Side-chain changes in a minibinder against a cyclin-dependent kinases regulatory subunit

The target was the cyclin-dependent kinases regulatory subunit from Basidiomycota.

Target sequence: MAPGKQPATLEELSERIIYSDRYSDDRFEYRHVILPKQMLKLIPKRYFASDDSGLLRILEEDEWRGIGITQSLGWEHFEVHAPEPHILLFRRPLPGSNANAKRQ

Starting minibinder sequence: GGELLERIAREAIRLARESSGEDAQPNAITAYFAARLAVRSDPERARELVEELRRLAREHPEATSPEIAEFIERLR

This is the structural model for those sequences.
Amino acid sequence: MAPGKQPATLEELSERIIYSDRYSDDRFEYRHVILPKQMLKLIPKRYFASDDSGLLRILEEDEWRGIGITQSLGWEHFEVHAPEPHILLFRRPLPGSNANAKRQ
Amino acid sequence: GGELLERIAREAIRLARESSGEDAQPNAITAYFAARLAVRSDPERARELVEELRRLAREHPEATSPEIAEFIERLR
Repeated sequence: MAPGKQPATLEELSERIIYSDRYSDDRFEYRHVILPKQMLKLIPKRYFASDDSGLLRILEEDEWRGIGITQSLGWEHFEVHAPEPHILLFRRPLPGSNANAKRQ
Repeated sequence: GGELLERIAREAIRLARESSGEDAQPNAITAYFAARLAVRSDPERARELVEELRRLAREHPEATSPEIAEFIERLR
């Protein structure tokens, strides 16, 4: 395919974002989101960690929604996974759970 | 603790093996993250799961990207 026929935008690339099924333990449900690698070139540099990895830092809700991730309320980006900067791991507390402590 | 995550990871491994080519990649990634979270909850329980995941990465490179396969090899 010939890239450059029509430059990809964040909006166009956001249609290629992969949203995993949800999975859970007794306190949280989790989901990972896989960005197209091309999207990394369009993400503002300030969203990346300043260290050795080139990973995204933990993003606030308005930041990851701004790059095109669409998911319901309550999800938080909580863990950075090296060396795959285009994969974001999200979690959300389960109803009635103590999100800051293990279930006893 | 980690039995739900372990079950999800095993199902994702099964689905990845049943898919062809790069279509298996989303399930391989799910298997990796679910296994990693299960190991943090209960390392002894997850040991066989981690070996299954490593086998998937080595035997079916089409189910994983090289970067994901490297993650799987270093899982602990």

Every structure and binding outcome described here came from computation, not from experiment.

The first step, L5→M in helix 1 of the binder, was predicted to lower affinity. In the starting design, L5 lay against Y23, S24 and D25 in a loop of the target. With methionine there, the binder could not be placed on the target with confidence. Methionine is also hydrophobic, but it is longer, unbranched and more flexible, which suggests that the shape of leucine mattered. The starting design remained the template, meaning the best design so far and the one on which the next mutation was made.

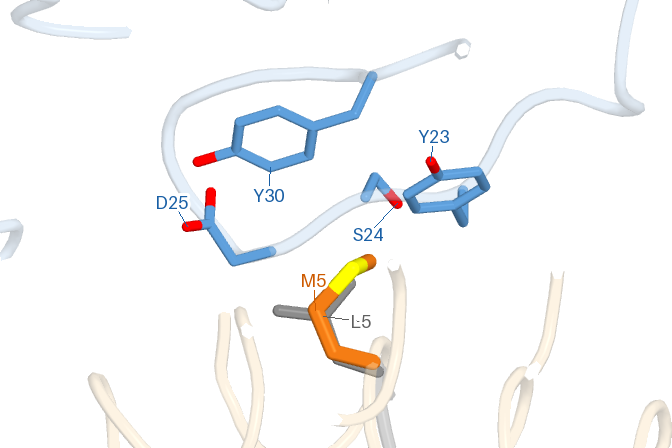
L5→M laid onto the template's pose beside target Y23, S24, D25 and Y30, with the old side chain gray, the new one orange and the target's residues blue. Here and below, any dashes link polar atoms that lie close in one sampled model; the text counts only contacts that most of the models share.

When T30→Y was introduced in helix 2, the computed verdict was impaired binding. The binder's threonine had rested against target Y23, and the variant gave no reliable bound arrangement. Two aromatic rings can stack well, but a space suited to threonine may have had no room for another ring. The threonine stayed.

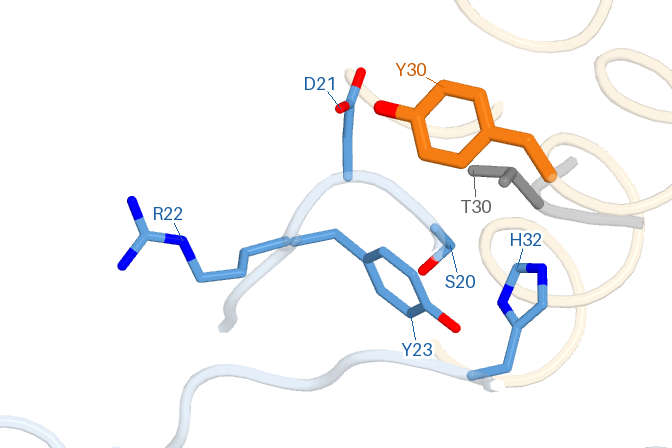
Binder mutation T30→Y laid onto the template's pose, with target S20, D21, R22, Y23 and H32.

The binder bearing I29→V, also in helix 2, performed about like the template in the predictions. Isoleucine had touched the target strand residues H32 and I34, whereas valine, one carbon smaller, reached only H32. The contact with I34 apparently contributed little in this form. With nothing gained, the template kept isoleucine.

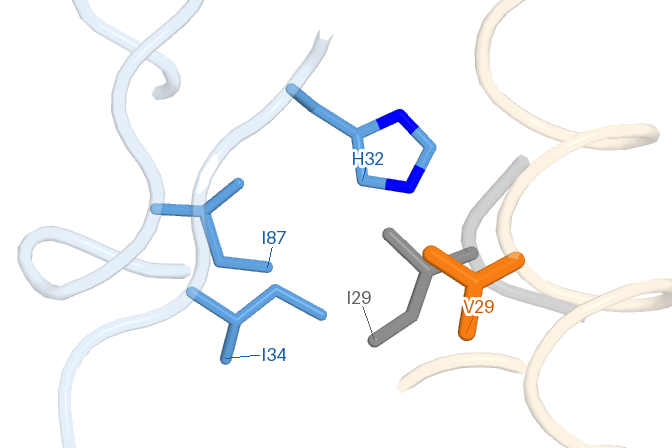
I29→V with target H32, I34 and I87.

With L5→Y, the binder's modelled hold on the target loosened. Leucine's packing along target Y23, S24 and D25 gave way to a complex too uncertain to interpret. Tyrosine is bulky, flat and tipped with a hydroxyl, and it probably fitted this loop less well than the compact leucine. The mutation was dropped.

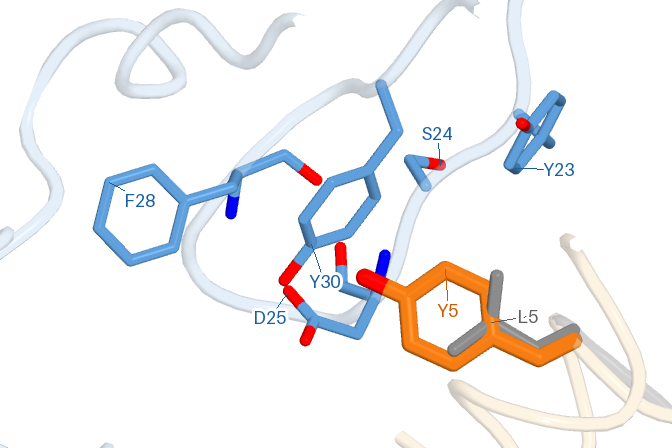
L5→Y superimposed on the template's pose, with target Y23, S24, D25, F28 and Y30.

The L5→N variant's predicted grip was also looser than the template's. No dependable placement emerged to show what became of the contacts with target Y23, S24 and D25. Asparagine is close to leucine in size and branching but ends in a polar amide, so excess bulk could not account for every loss at this position. Shape and hydrophobic character both seemed to count, and leucine was retained.

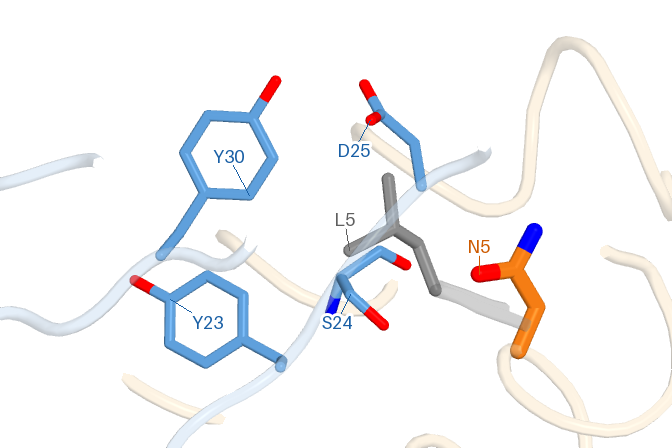
L5→N with target Y23, S24, D25 and Y30.

At the next step, P26→I in helix 2 seemed neutral for predicted binding. The proline had made no consistent contact with the target. Isoleucine reached target I18, but elsewhere binder F33 lost its packing against target Y23. The gain and the loss may have cancelled, a reason to read the whole interface before crediting a new contact. The template did not change.

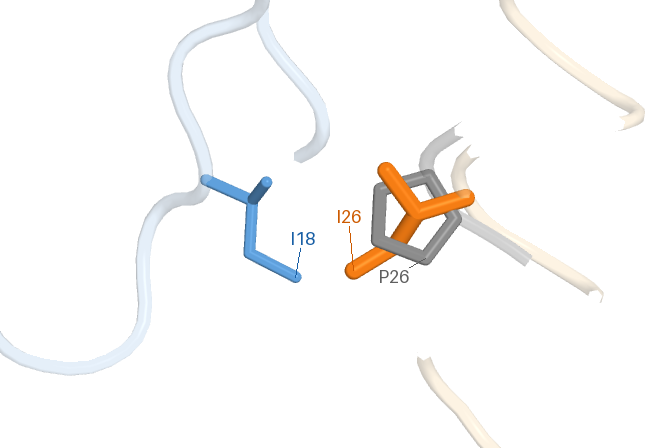
P26→I with target I18.

Variant Y32→L, in helix 2, was classed by the computation as affinity-lowering. The binder's tyrosine had both leaned on target H81 and formed a hydrogen bond with it, and the leucine variant had no trustworthy bound structure. Leucine offers neither an aromatic face nor a side-chain hydrogen-bonding group, and this step could not separate the two losses. Tyrosine was kept.

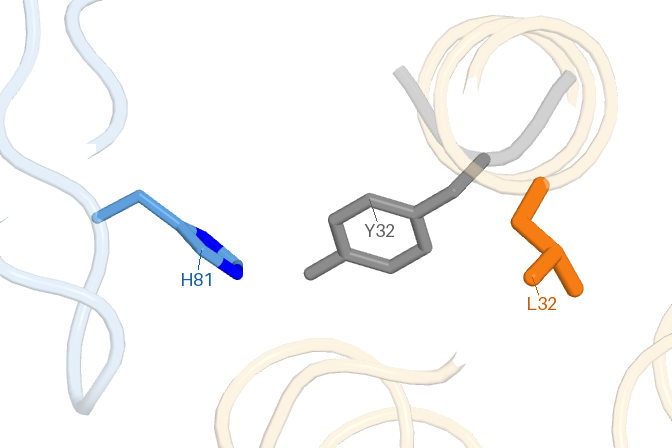
Y32→L laid onto the template's pose beside target H81.

When I8→Q was introduced in helix 1, the verdict was a large improvement in predicted binding. Isoleucine had simply rested against target Y23. Glutamine preserved that packing and added a hydrogen bond to the backbone of target S24. Elsewhere, binder L4 came into contact with target D25, while binder R36 lost its hydrogen bond to target H81.

Loops often leave backbone groups free to pair with a partner, and glutamine suits such a place because its methylenes can lie against a ring while its amide reaches the backbone. That combination plausibly anchored helix 1 more precisely. The Q8 variant became the template.

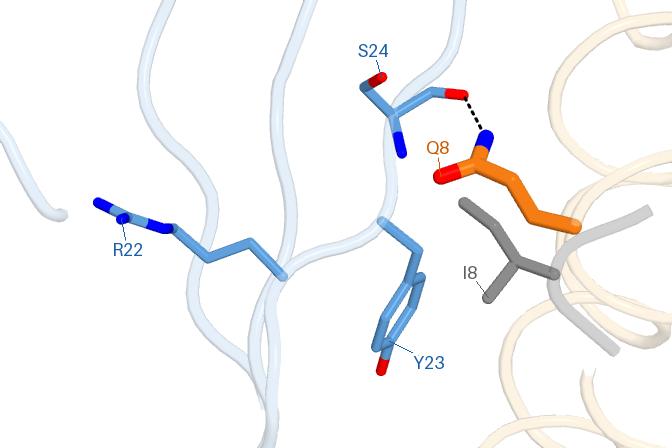
I8→Q with target R22, Y23 and S24.

The binder bearing F33→Q, in helix 2, fell far short of this new template in predicted binding. The phenylalanine had sat among target Y23, H32, H81, I87 and L89, bridging the loop and the strands. With glutamine, the binder's position became uncertain. A surface of rings and aliphatic side chains probably offered an amide little in return for shedding its water. The mutation was not carried forward.

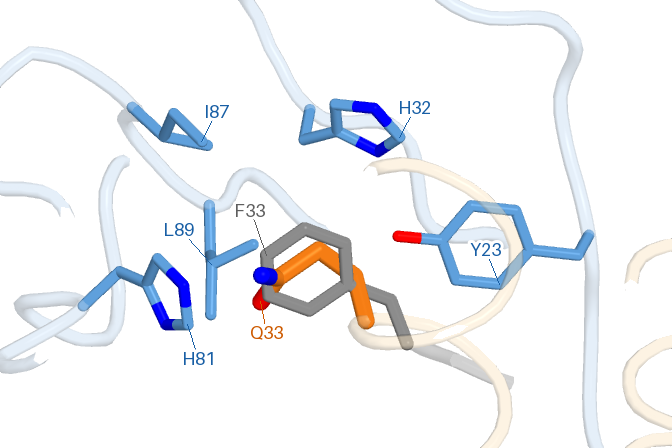
F33→Q with target Y23, H32, H81, I87 and L89.

With Q8→W, the computed hold loosened greatly. Glutamine had touched target Y23 and bonded to the S24 backbone, whereas the tryptophan variant could not be positioned reliably. A large, rigid indole would be unlikely to reproduce the geometry of that bond and may also have crowded the loop. Glutamine remained in the template.

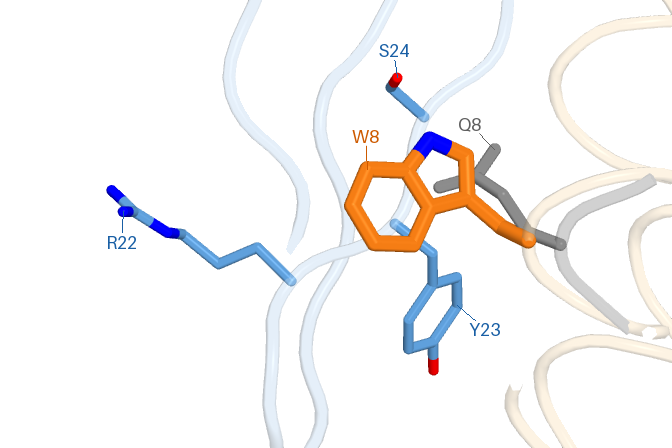
Q8→W with target R22, Y23 and S24.

The L5→V variant's grip was predicted to be far looser than before. In the current template, binder L5 lay against target S24, D25 and Y30, and shortening it left no convincing model of the complex. Valine is hydrophobic but branches nearer the backbone, so it may have lacked the reach, and it is also less at home in a helix. Together with methionine, tyrosine and asparagine, it pointed to a site that favored leucine's particular length, shape and nonpolar surface. L5 stayed.

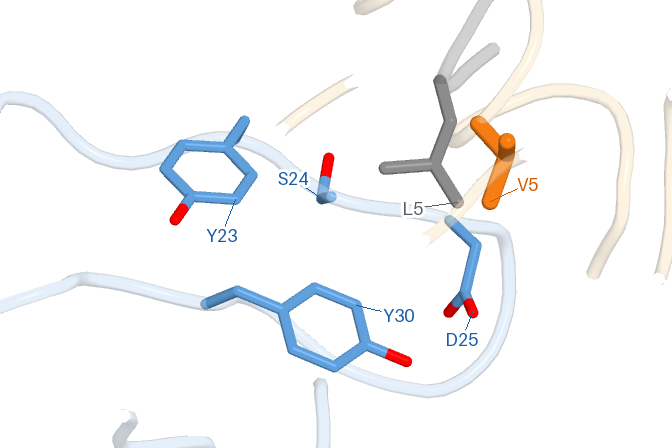
L5→V superimposed on the template's pose, with target Y23, S24, D25 and Y30.

Next, F33→L appeared to hurt modelled binding badly. Leucine still touched target H32 and L89 but no longer reached Y23, H81 or I87, and binder Y32 lost its hydrogen bond to target H81. Hydrophobicity alone thus seemed insufficient here, with the breadth of the phenyl ring probably needed to span the patch. The template kept F33.

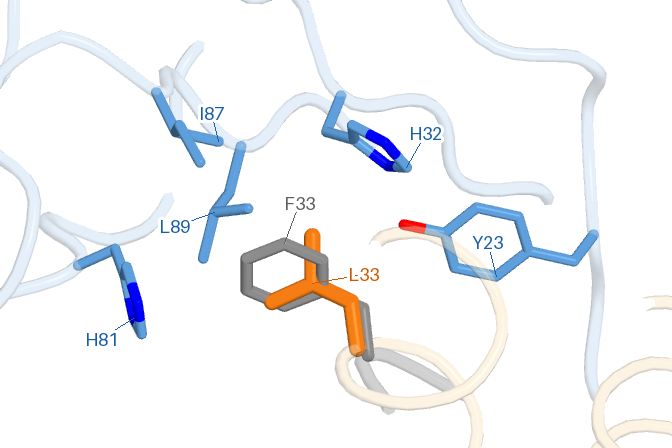
F33→L with target Y23, H32, H81, I87 and L89.

Variant N27→A, in helix 2, was predicted to roughly preserve affinity. Neither asparagine nor alanine made a persistent contact with the target, which fitted the lack of effect. Alanine generally favors helices, but no such benefit showed in the outcome, and the mutation was not adopted.

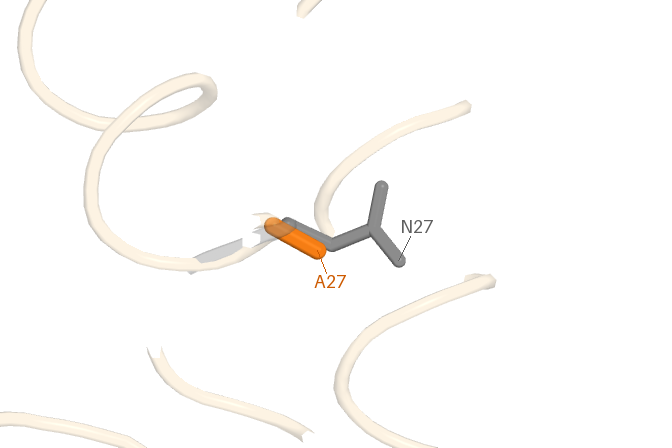
N27→A, with no target residue near enough to be drawn.

When F33→A was introduced, the prediction was for greatly impaired binding. Alanine removed the ring that had met target Y23, H32, H81, I87 and L89, and no credible bound structure remained. A lone methyl group could cover little of that patch, and together with the glutamine and leucine variants, this suggested a need for a broad nonpolar side chain. Phenylalanine stayed in the template.

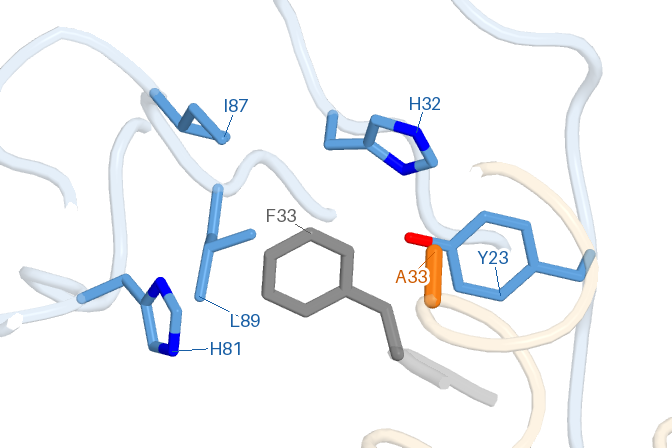
F33→A laid onto the template's pose, with target Y23, H32, H81, I87 and L89.

The binder bearing R36→N, in helix 2, was predicted to underperform the template. Arginine had formed a salt bridge with E79 on a target strand, while asparagine only grazed that residue. Being shorter and neutral, asparagine lacks both the reach and the charge for such a pairing, which likely explains the loss. Arginine was retained.

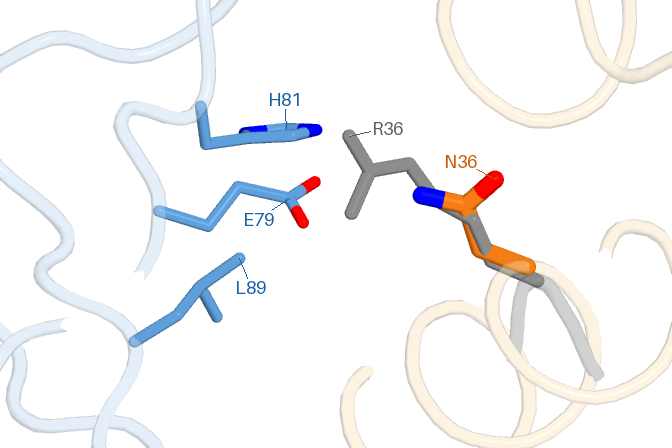
R36→N with target E79, H81 and L89.

With E67→Q, in helix 4, the expected hold on the target was essentially unchanged. The binder's glutamate had sat near the similarly charged target E84, and the neutral glutamine made only glancing contact with it. Removing a repulsion might have helped, and the contacts did not explain why it made no difference. E67 stayed.

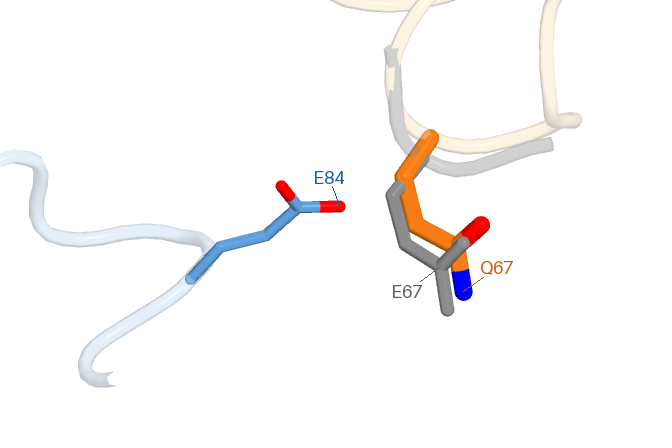
E67→Q with target E84.

The grip of the F71→A variant, altered in helix 4, was predicted to be tighter than before. Phenylalanine had lain against target H81, P83 and E84, whereas alanine made no lasting contact. Around it, binder R36 regained its hydrogen bond to target H81 and binder I68 settled against target E84, although binder Y32 lost its hydrogen bond to H81. The large ring may have kept its neighbors from seating well, so that its own contacts were worth less than they looked. A71 joined Q8 in the template.

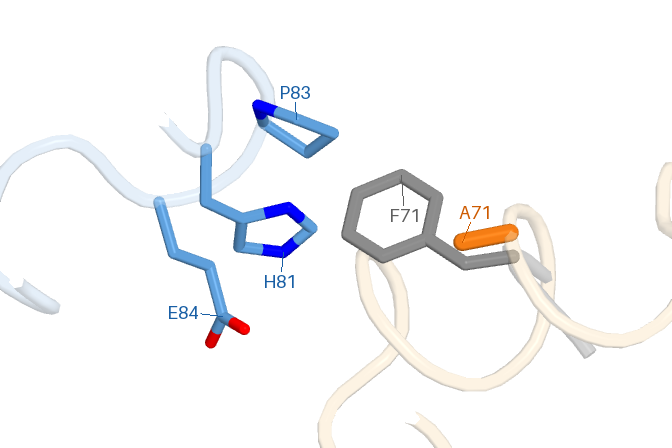
F71→A with target H81, P83 and E84.

Back in helix 2, I29→L seemed to help predicted binding. In this template the isoleucine touched only target H32, while leucine reached H32, I34 and I87. The two side chains have the same atoms, but leucine branches farther from the backbone, which plausibly carried its methyl groups out to the hydrophobic strand surface. The shorter valine had offered no such reach and no gain. The leucine variant became the template.

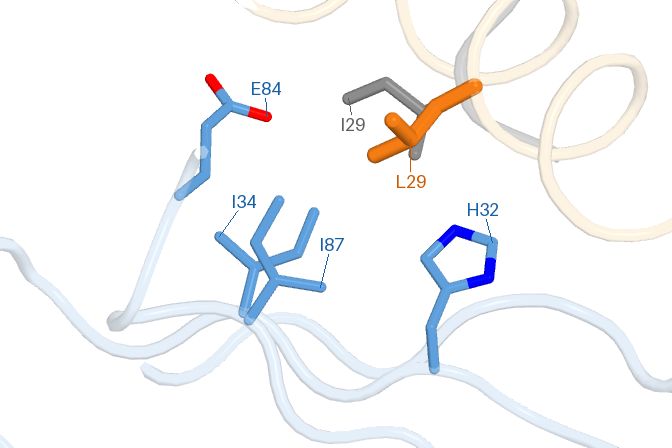
I29→L with target H32, I34, E84 and I87.

The best design overall carried I8→Q, I29→L and F71→A. Its interface was modelled with confidence, and its predicted binding was far better than that of the starting design.

Final sequence: GGELLERQAREAIRLARESSGEDAQPNALTAYFAARLAVRSDPERARELVEELRRLAREHPEATSPEIAEAIERLR

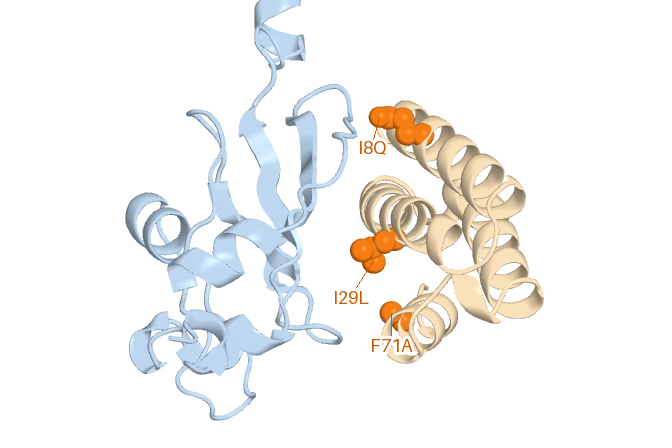
The whole final complex, with the target pale blue, the binder pale orange and the side chains that differ from the start shown as orange spheres.

For this target, the predictions favored a hydrophobic center on binder helix 2. Phenylalanine at position 33 spanned target Y23, H32, H81, I87 and L89, and leucine at 29 extended the packing across H32, I34 and I87. Beside them, the preferred binder residues were a small threonine at 30 against target Y23, tyrosine at 32 against target H81, and a long, positive arginine at 36 paired with target E79. Binder R40 also paired with E79, and binder L37 touched target Y23 and Y30, though neither was varied. On helix 1, the predictions favored leucine at 5 against target S24, D25 and Y30, and glutamine at 8 to bond with the backbone of target S24. On helix 4, they preferred alanine to phenylalanine at 71.

The changes they disfavored in the binder were a smaller or polar residue at 33, every tested substitute for leucine at 5, bulky aromatics at 8 or 30, leucine at 32, and a short, neutral side chain at 36.